The binder covers a patch of loops and neighbouring strands on acylphosphatase from Mycobacterium tuberculosis, a surface that mixes aromatic, charged and small side chains. All structures and outcomes here are computed predictions, not laboratory measurements.

Target sequence: MSAPDVRLTAWVHGWVQGVGFRWWTRCRALELGLTGYAANHADGRVLVVAQGPRAACQKLLQLLQGDTTPGRVAKVVADWSQSTEQITGFSER

Starting antibody Fv: VH: EVQLVQSGAEVKKPGSSVKVSCKASGYTFTDYFMHWVRQAPGQGLEWIGEILPEFDSTKYNQKFKDRATLTVDKSTSTAYMELSSLRSEDTAVYYCARLGGPDLGLAYDVWGQGTLVTVSS VL: DIQMTQSPSSVSASVGDRVTITCKASQSVSYFLAWYQQKPGKSPKLLIYKAGTLASGVPSRFSDSGSGTDFTLTISSLQPEDFATYFCQQGAFLPFTFGGGTKVEIK

Backbone model:
């Protein structure tokens, strides 16, 4: 009847650390009812993992690629998969 | 030291195009966003767009989206701004500027010397 | 787009005067606020970034205050080399936008 939840894995490239990006991402994800996390990586990227309805994950991806992010997003590399991990809430890591 | 050296002044007719170059030196060209900004005589600054050379990723001010093209040549560390369908109101000094990273609050820490483009009929 | 309203548009002042310039954003830009100095025929020069940090080589007579929407540039004791145009820039959201500038002139 309802479509199963999906998992969005997004690698965000650019100047996205030290600018409030993970906090901003969490806020947008919570507004969309998504679970997951945003994590800084040592190479300067941010990993965003979001789980929920496909439409909500697609909206989050659009926001990550848009003009309203903190910092400067250059490129987002997105993968879609089946949601198999239980994640509570949306955290900054 | 970091430098941005722009091509020389241009005089253009309405309807033509201009391509301004910006040669970068003294830093890793592919690591920094390059921005283009213009300043019309007696007016303030106006953002045209950005490019990150690593990915050729661009974003444009909507005002210029259909007329401006930003490119880079990584082998010569040179950025280019092309503006087509020129009008008299495009007369301005065009600047390239390196976007400082998050440590600089995304301010422009290095500017080219500017390129005057004059569009007259 | 974020409107950056800068005032005054000009200031007539003498060497030694305190000069205050304000910049107001139409919505919060957090700390992504920079100030530039521009002399006639020259490119802008970064003075202050991150709403409070002096750029390298900028004299301590320059300072700013504020965050969010309301920002102030202060020159505590104007020097002959400070007669120029000053403007703010927000770097929080595209398109980046600039204040209209304040021309500081000799009285």
């Amino acid at each position: 009847m309802s479509a199963p939840d999906v998992r969005l894995t997004a690698w965000v490239h650019g100047w996205v650390q030290g600018v409030g990006f993970r906090w901003w991402t969490r806020c947008r994800a919570l507004e969309l009812g998504l679970t997951g996390y945003a994590a800084n990586h040592a190479d300067g990227r941010v990993l965003v993992v979001a789980q929920g309805p496909r439409a909500a994950c697609q909206k989050l991806l659009q926001l990550l690629q848009g003009d309203t992010t903190p910092g400067r997003v250059a490129k987002v590399v997105a993968d879609w998969s089946q949601s198999t991990e239980q994640i509570t809430g949306f955290s900054e890591r | 030291e970091v430098q941005l050296v722009q091509s020389g002044a241009e005089v253009k007719k309405p309807g033509s195009s201009v391509k301004v170059s910006c040669k970068a030196s003294g830093y890793t060209f592919t690591d920094y966003f390059m921005h283009w900004v213009r300043q019309a005589p007696g007016q303030g600054l106006e953002w045209i767009g950005e490019i990150l050379p690593e990915f050729d990723s661009t974003k444009y001010n909507q005002k210029f989206k259909d007329r401006a093209t930003l490119t880079v040549d990584k082998s010569t560390s040179t950025a280019y701004m092309e503006l087509s369908s020129l009008r008299s109101e495009d007369t301005a000094v065009y600047y390239c500027a390196r976007l400082g990273g998050p440590d600089l609050g995304l301010a422009y820490d290095v500017w080219g010397q500017g390129t005057l483009v004059t569009v007259s009929s | 787009d974020i409107q950056m309203t800068q005032s005054p548009s000009s200031v007539s002042a003498s060497v030694g005067d305190r000069v205050t310039i304000t910049c107001k954003a139409s919505q919060s830009v957090s700390y992504f606020l920079a100030w530039y100095q521009q002399k006639p025929g020259k490119s802008p020069k970064l003075l202050i970034y991150k709403a409070g940090t002096l750029a390298s080589g900028v004299p301590s007579r320059f300072s700013d205050s504020g965050s969010g929407t309301d920002f102030t540039l202060t020159i505590s004791s104007l020097q002959p080399e400070d007669f120029a145009t000053y403007f703010c820039q927000q770097g929080a959201f595209l398109p980046f936008t600039f204040g209209g500038g304040t021309k500081v002139e000799i009285k």

HC and LC mark the binder's heavy and light chains, each numbered sequentially; residues without a chain label belong to the target. Each mutant is made from the template, the best design so far, and compared with it.

## Mutant 1

Q: HC F55 rests on H13 and K75, LC A92 grazes T69, and LC F93 lies against T68. How is binding affected by F to Y at HC position 55, A to Y at LC position 92 and F to Y at LC position 93?

A: Predicted binding strength increases greatly, and this becomes the template. HC Y55 adds a hydrogen bond to H13 and contact with A74, LC Y92 grazes T69 and P70, and LC Y93 covers T68 and T69. Tyrosine plausibly suits these partly polar surfaces, but no single replacement can be credited.

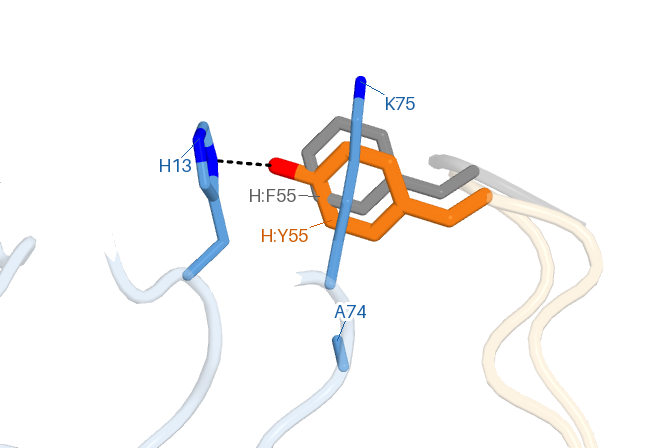
F to Y at HC position 55, with the old side chain gray, the new one orange, and target H13, A74 and K75 blue. These views use one predicted model apiece and draw its polar contacts as dashes; a bond that most other predictions lack is treated as absent in the text.

## Mutant 2

Q: HC Y55 hydrogen-bonds to H13, while LC Y92 skims T69 and P70. Y to F at HC position 55 with Y to W at LC position 92 would impair recognition. True?

A: Not true; predicted recognition stays about steady, and the template is kept. HC F55 loses the hydrogen bond but retains its packing, LC W92 meets W23 and P70, and LC Y93 reaches W24. Either the bond matters little or the added packing offsets its loss.

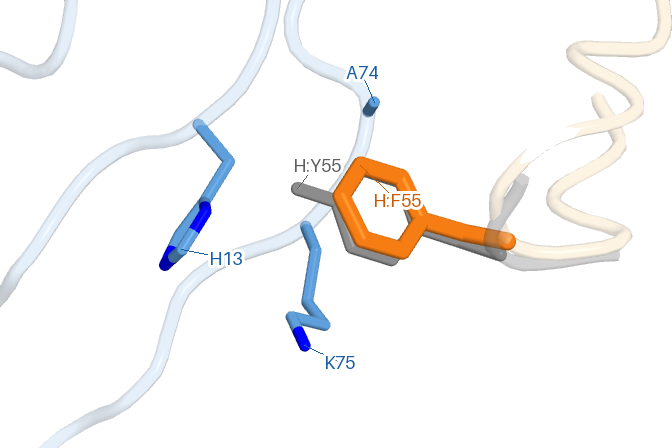
Y to F at HC position 55, beside H13, A74 and K75.

## Mutant 3

Q: HC D31 grazes W15, HC E50 forms a salt bridge with R72, and LC L94 lies against D67 and R72, bonding backbone to backbone with D67. Do D to Y at HC position 31, E to D at HC position 50 and L to D at LC position 94 improve binding?

A: No, predicted binding is far worse, and the template stays. No reliable pose emerges, so the new contacts are unknown. The shorter HC D50 may fail to reach R72, and LC D94 may repel D67.

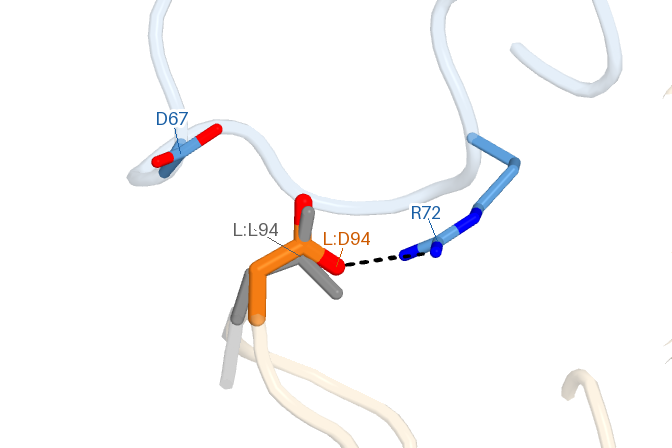
L to D at LC position 94, with D67 and R72.

## Mutant 4

Q: HC L99 sits against W15 and R72. What impact does L to V at position 99 have?

A: Predicted binding strength is essentially unaffected, so the template stands. HC V99 keeps only W15, while HC Y55 loses packing against H13 and K75 and HC S57 loses its bond to A74. A smaller hydrophobic side chain appears sufficient here.

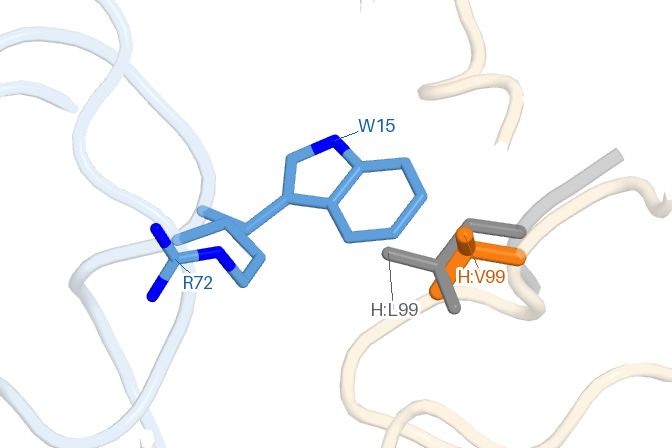
L to V at HC position 99, near W15 and R72.

## Mutant 5

Q: HC L52 only brushes A74, and HC L99 contacts W15 and R72. L to I at HC position 52 with L to Y at HC position 99 would impair recognition. True?

A: True, modelled recognition is severely impaired, and the mutant is dropped. It has no dependable pose to inspect. Tyrosine may be too bulky beside W15 and R72, where leucine and valine fit, although the isoleucine could also contribute.

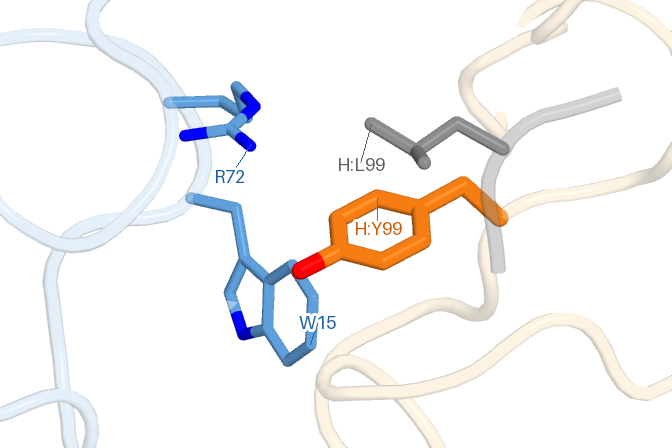
L to Y at HC position 99, near W15 and R72.

## Mutant 6

Q: LC F32 leans on V19. Does F to V at position 32 make the binder bind better?

A: No, it is predicted to bind far worse, and the template holds. LC V32 makes no lasting target contact, LC Y31 loses its hydrogen bond to the G18 backbone, and HC S57 stops packing against A74. Valine is probably too short to cover V19 and steady this edge of the interface.

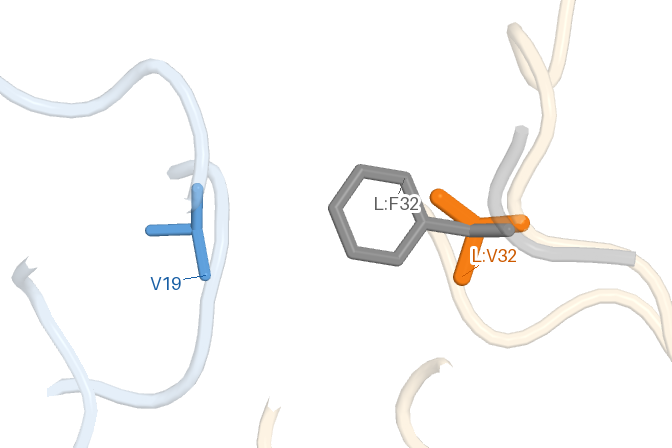
F to V at LC position 32, with V19.

## Mutant 7

Q: HC L52 scarcely reaches A74. What does L to Y at position 52 do to binding strength?

A: Predicted strength increases, making this the template. HC Y52 settles against A74, although HC Y55 no longer packs against H13, nor HC S57 against A74. The longer, flat side chain probably fills space beside the small alanine.

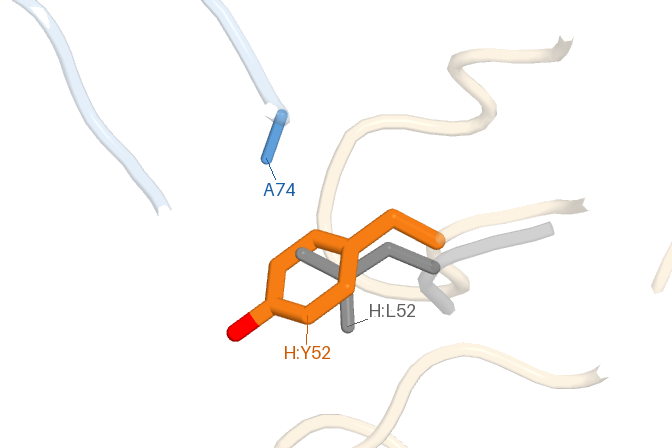
L to Y at HC position 52, beside A74.

## Mutant 8

Q: HC L104 and LC V29 have no stable target contact, while LC Y92 rests on P70. L to Y at HC position 104, V to I at LC position 29 and Y to R at LC position 92 would impair recognition. True?

A: Not true; computed recognition is about the same, and the template remains. HC Y104 and LC I29 stay unengaged. LC R92 keeps P70 and hydrogen-bonds to the T68 and T69 backbone, and HC Y55 regains packing against H13. Losses may cancel these gains: LC Y31, LC F32 and LC F96 release G18, V19 and R72, respectively.

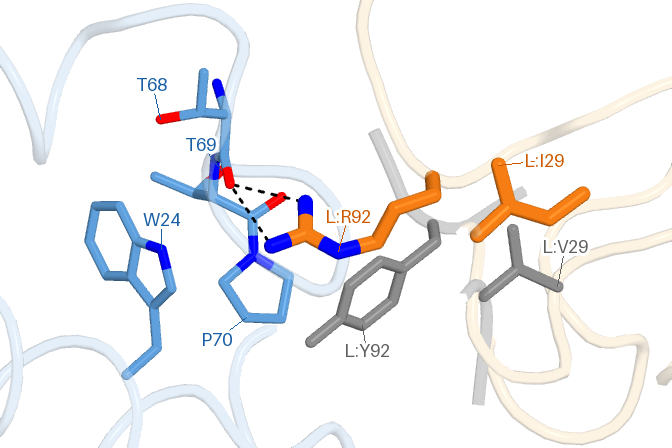
Y to R at LC position 92 and V to I at LC position 29, with W24, T68, T69 and P70.

## Mutant 9

Q: HC Y55 lies on A74 and K75, HC S57 bonds to the A74 backbone, and HC G101 skims W15. Do Y to E at position 55, S to W at position 57 and G to I at position 101 improve binding?

A: No, predicted binding is much weaker, and none is kept. HC E55 forms a salt bridge with K75, HC W57 contacts Q65 and V73 through K75 and bonds to the V73 backbone, and HC I101 presses on W15. LC Y92 loses P70, but these mostly richer contacts do not explain the drop.

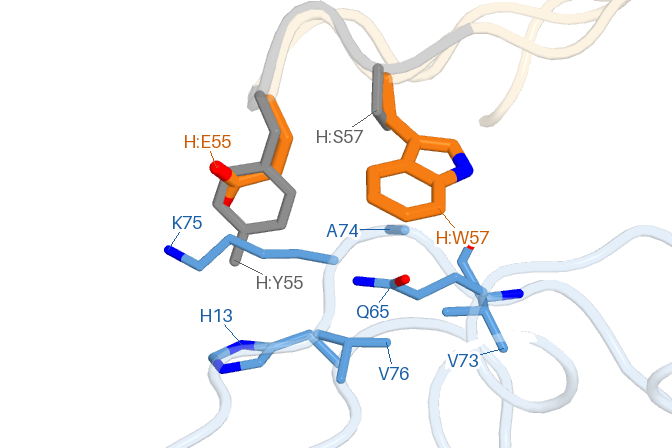
S to W at HC position 57 and Y to E at HC position 55, with H13, Q65, V73, A74 and K75.

## Mutant 10

Q: HC G101 grazes W15; LC L94 contacts R72 and D67, sharing a backbone hydrogen bond with the latter. What is the impact of G to V at HC position 101 with L to K at LC position 94?

A: Predicted binding strength decreases sharply, leaving the template in place. No trustworthy pose shows why. Valine may strain a loop that needs glycine, or lysine may be repelled by R72 despite the nearby D67.

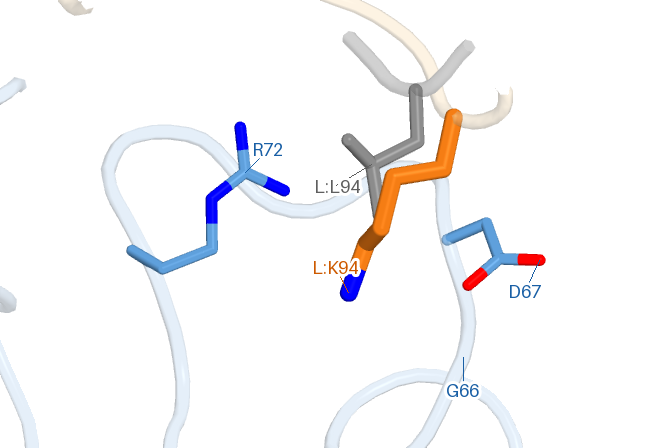
L to K at LC position 94, with G66, D67 and R72.

## Mutant 11

Q: LC Y92 touches P70 and LC Y93 touches T68. Y to R at both positions 92 and 93 would impair recognition. True?

A: Not true; recognition is predicted to improve, and this becomes the template. Both contacts persist, LC R92 adds hydrogen bonds to the T68 and T69 backbone, and LC F32 gains P70. Arginines plausibly suit a loop offering backbone carbonyls and the acidic D67. Mutant 8 carries LC R92 without a gain, hinting that LC R93 matters, though its other replacements blur the comparison.

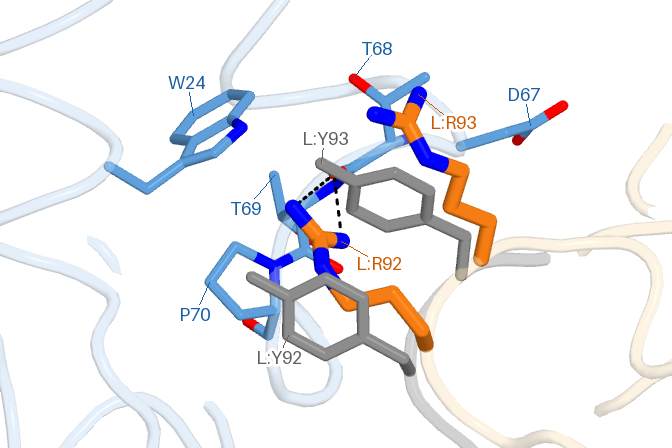
Y to R at LC positions 92 and 93, with D67, T68, T69 and P70.

## Mutant 12

Q: HC F33 nestles among W15, R72 and A74. Does F to W at position 33 give better binding?

A: No, modelled binding is far worse, so phenylalanine stays. HC W33 adds V73, and gains elsewhere include a salt bridge from LC R93 to D67. However, HC K59 loses its own bridge to D67 and its bonds to the Q65 and G66 backbone. The larger ring may dislodge that polar anchor.

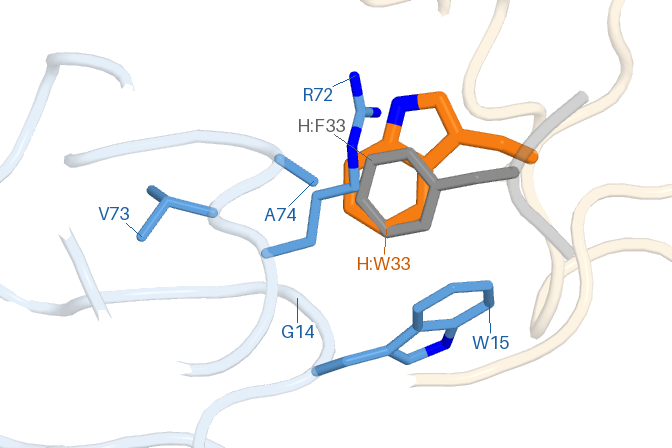
F to W at HC position 33, with W15, R72, V73 and A74.

## Mutant 13

Q: HC L106 contacts W15, G71 and R72; LC R92 bonds to T68 and T69 and touches P70; LC R93 lies on T68. How does binding respond to L to F at HC position 106 with R to Y at LC positions 92 and 93?

A: Predicted strength decreases greatly, and the template is unchanged. HC F106 adds V19 and LC Y93 keeps T68, but LC Y92 merely grazes T69. LC F32 loses V19 and P70, and LC Y31 loses G18. The new HC ring may displace LC F32, although its effect cannot be separated from removing the arginines.

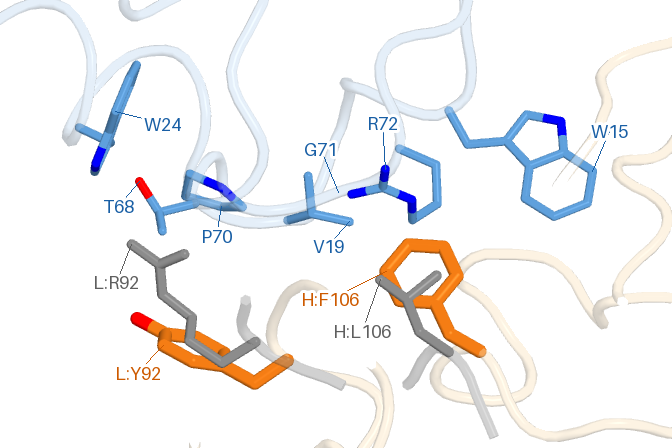
L to F at HC position 106 and R to Y at LC position 92, with W15, V19, T68, P70 and R72.

## Mutant 14

Q: HC Y55 bonds to H13 and covers A74 and K75, while LC F96 flanks R72. Y to A at HC position 55 with F to D at LC position 96 would impair recognition. True?

A: True, predicted recognition is impaired, and the template stays. The pose shifts: HC A55 touches H13 and K75, LC D96 finds no steady partner, and HC K59 loses its bonds to Q65, G66 and D67. New contacts, including a bond from HC E54 to H13, apparently cannot compensate. One or both rings may help seat the binder.

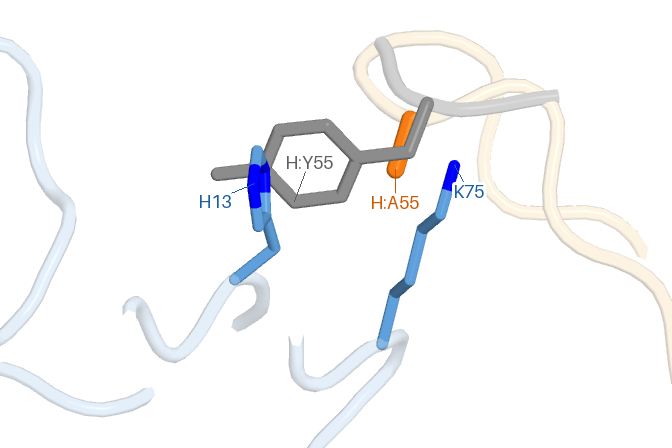
Y to A at HC position 55, with H13 and K75 and the old binder laid onto the new pose.

## Mutant 15

Q: HC S57 bonds to the A74 backbone, LC T53 has no lasting target contact, and LC R93 touches T68. Do S to N at HC position 57, T to N at LC position 53 and R to Y at LC position 93 improve binding?

A: No, binding is expected to worsen, and the mutant is set aside. HC N57 keeps the bond and adds packing against A74, LC N53 stays unengaged, and LC Y93 retains T68. LC Y31 loses G18, and LC F32 loses V19 and P70. Mutant 13 shares those losses and also removes LC R93, suggesting a role for that arginine without isolating it.

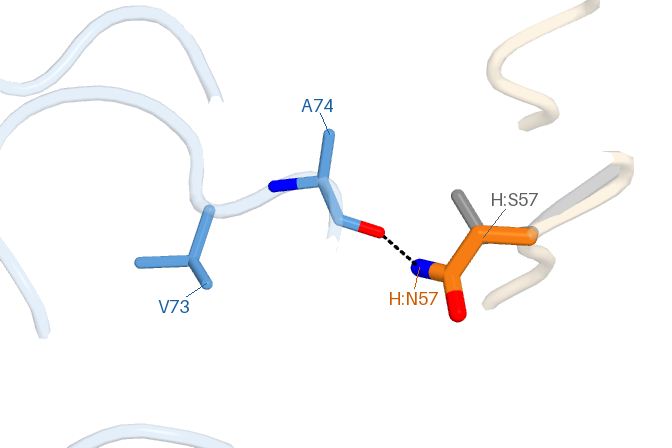
S to N at HC position 57, beside V73 and A74.

## What the predictions favor

The best design is mutant 11, predicted to bind far better than the start. It differs by HC Y52, HC Y55, LC R92 and LC R93.

Final sequence: VH: EVQLVQSGAEVKKPGSSVKVSCKASGYTFTDYFMHWVRQAPGQGLEWIGEIYPEYDSTKYNQKFKDRATLTVDKSTSTAYMELSSLRSEDTAVYYCARLGGPDLGLAYDVWGQGTLVTVSS VL: DIQMTQSPSSVSASVGDRVTITCKASQSVSYFLAWYQQKPGKSPKLLIYKAGTLASGVPSRFSDSGSGTDFTLTISSLQPEDFATYFCQQGRRLPFTFGGGTKVEIK

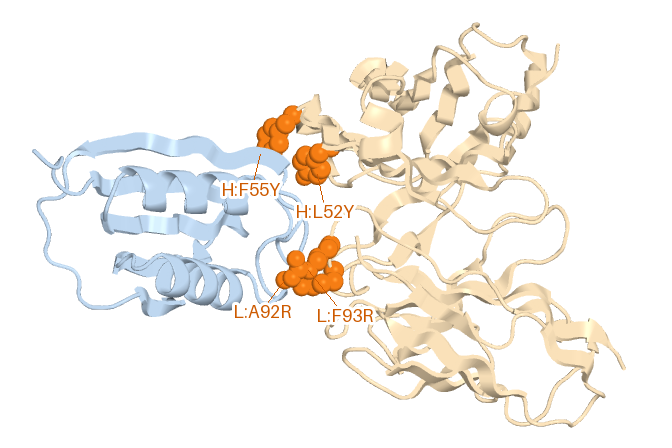
The final complex, with the target pale blue, the binder pale orange and side chains that differ from the start as orange spheres.

The predictions favor a closely fitted hydrophobic core around W15 and R72, built from HC F33, HC L106, LC L94, LC F96 and leucine or valine at HC position 99. Charged partners complete it: HC E50 pairs with R72, and HC K59 with D67 and the adjoining backbone.

Around that core, they favor an aromatic LC F32 over V19 and tyrosine at HC position 52 against A74. An aromatic ring at HC position 55 and paired arginines at LC positions 92 and 93, facing the loop from D67 to P70, are supported by combined replacements.

The clearest things to avoid are tryptophan at HC position 33 and valine at LC position 32. Larger residues at HC positions 99, 101 and 106, and charges at LC positions 94 and 96, are suspect, though tried only alongside other changes. Extra contacts alone do not ensure stronger predicted binding, especially when established ones are lost.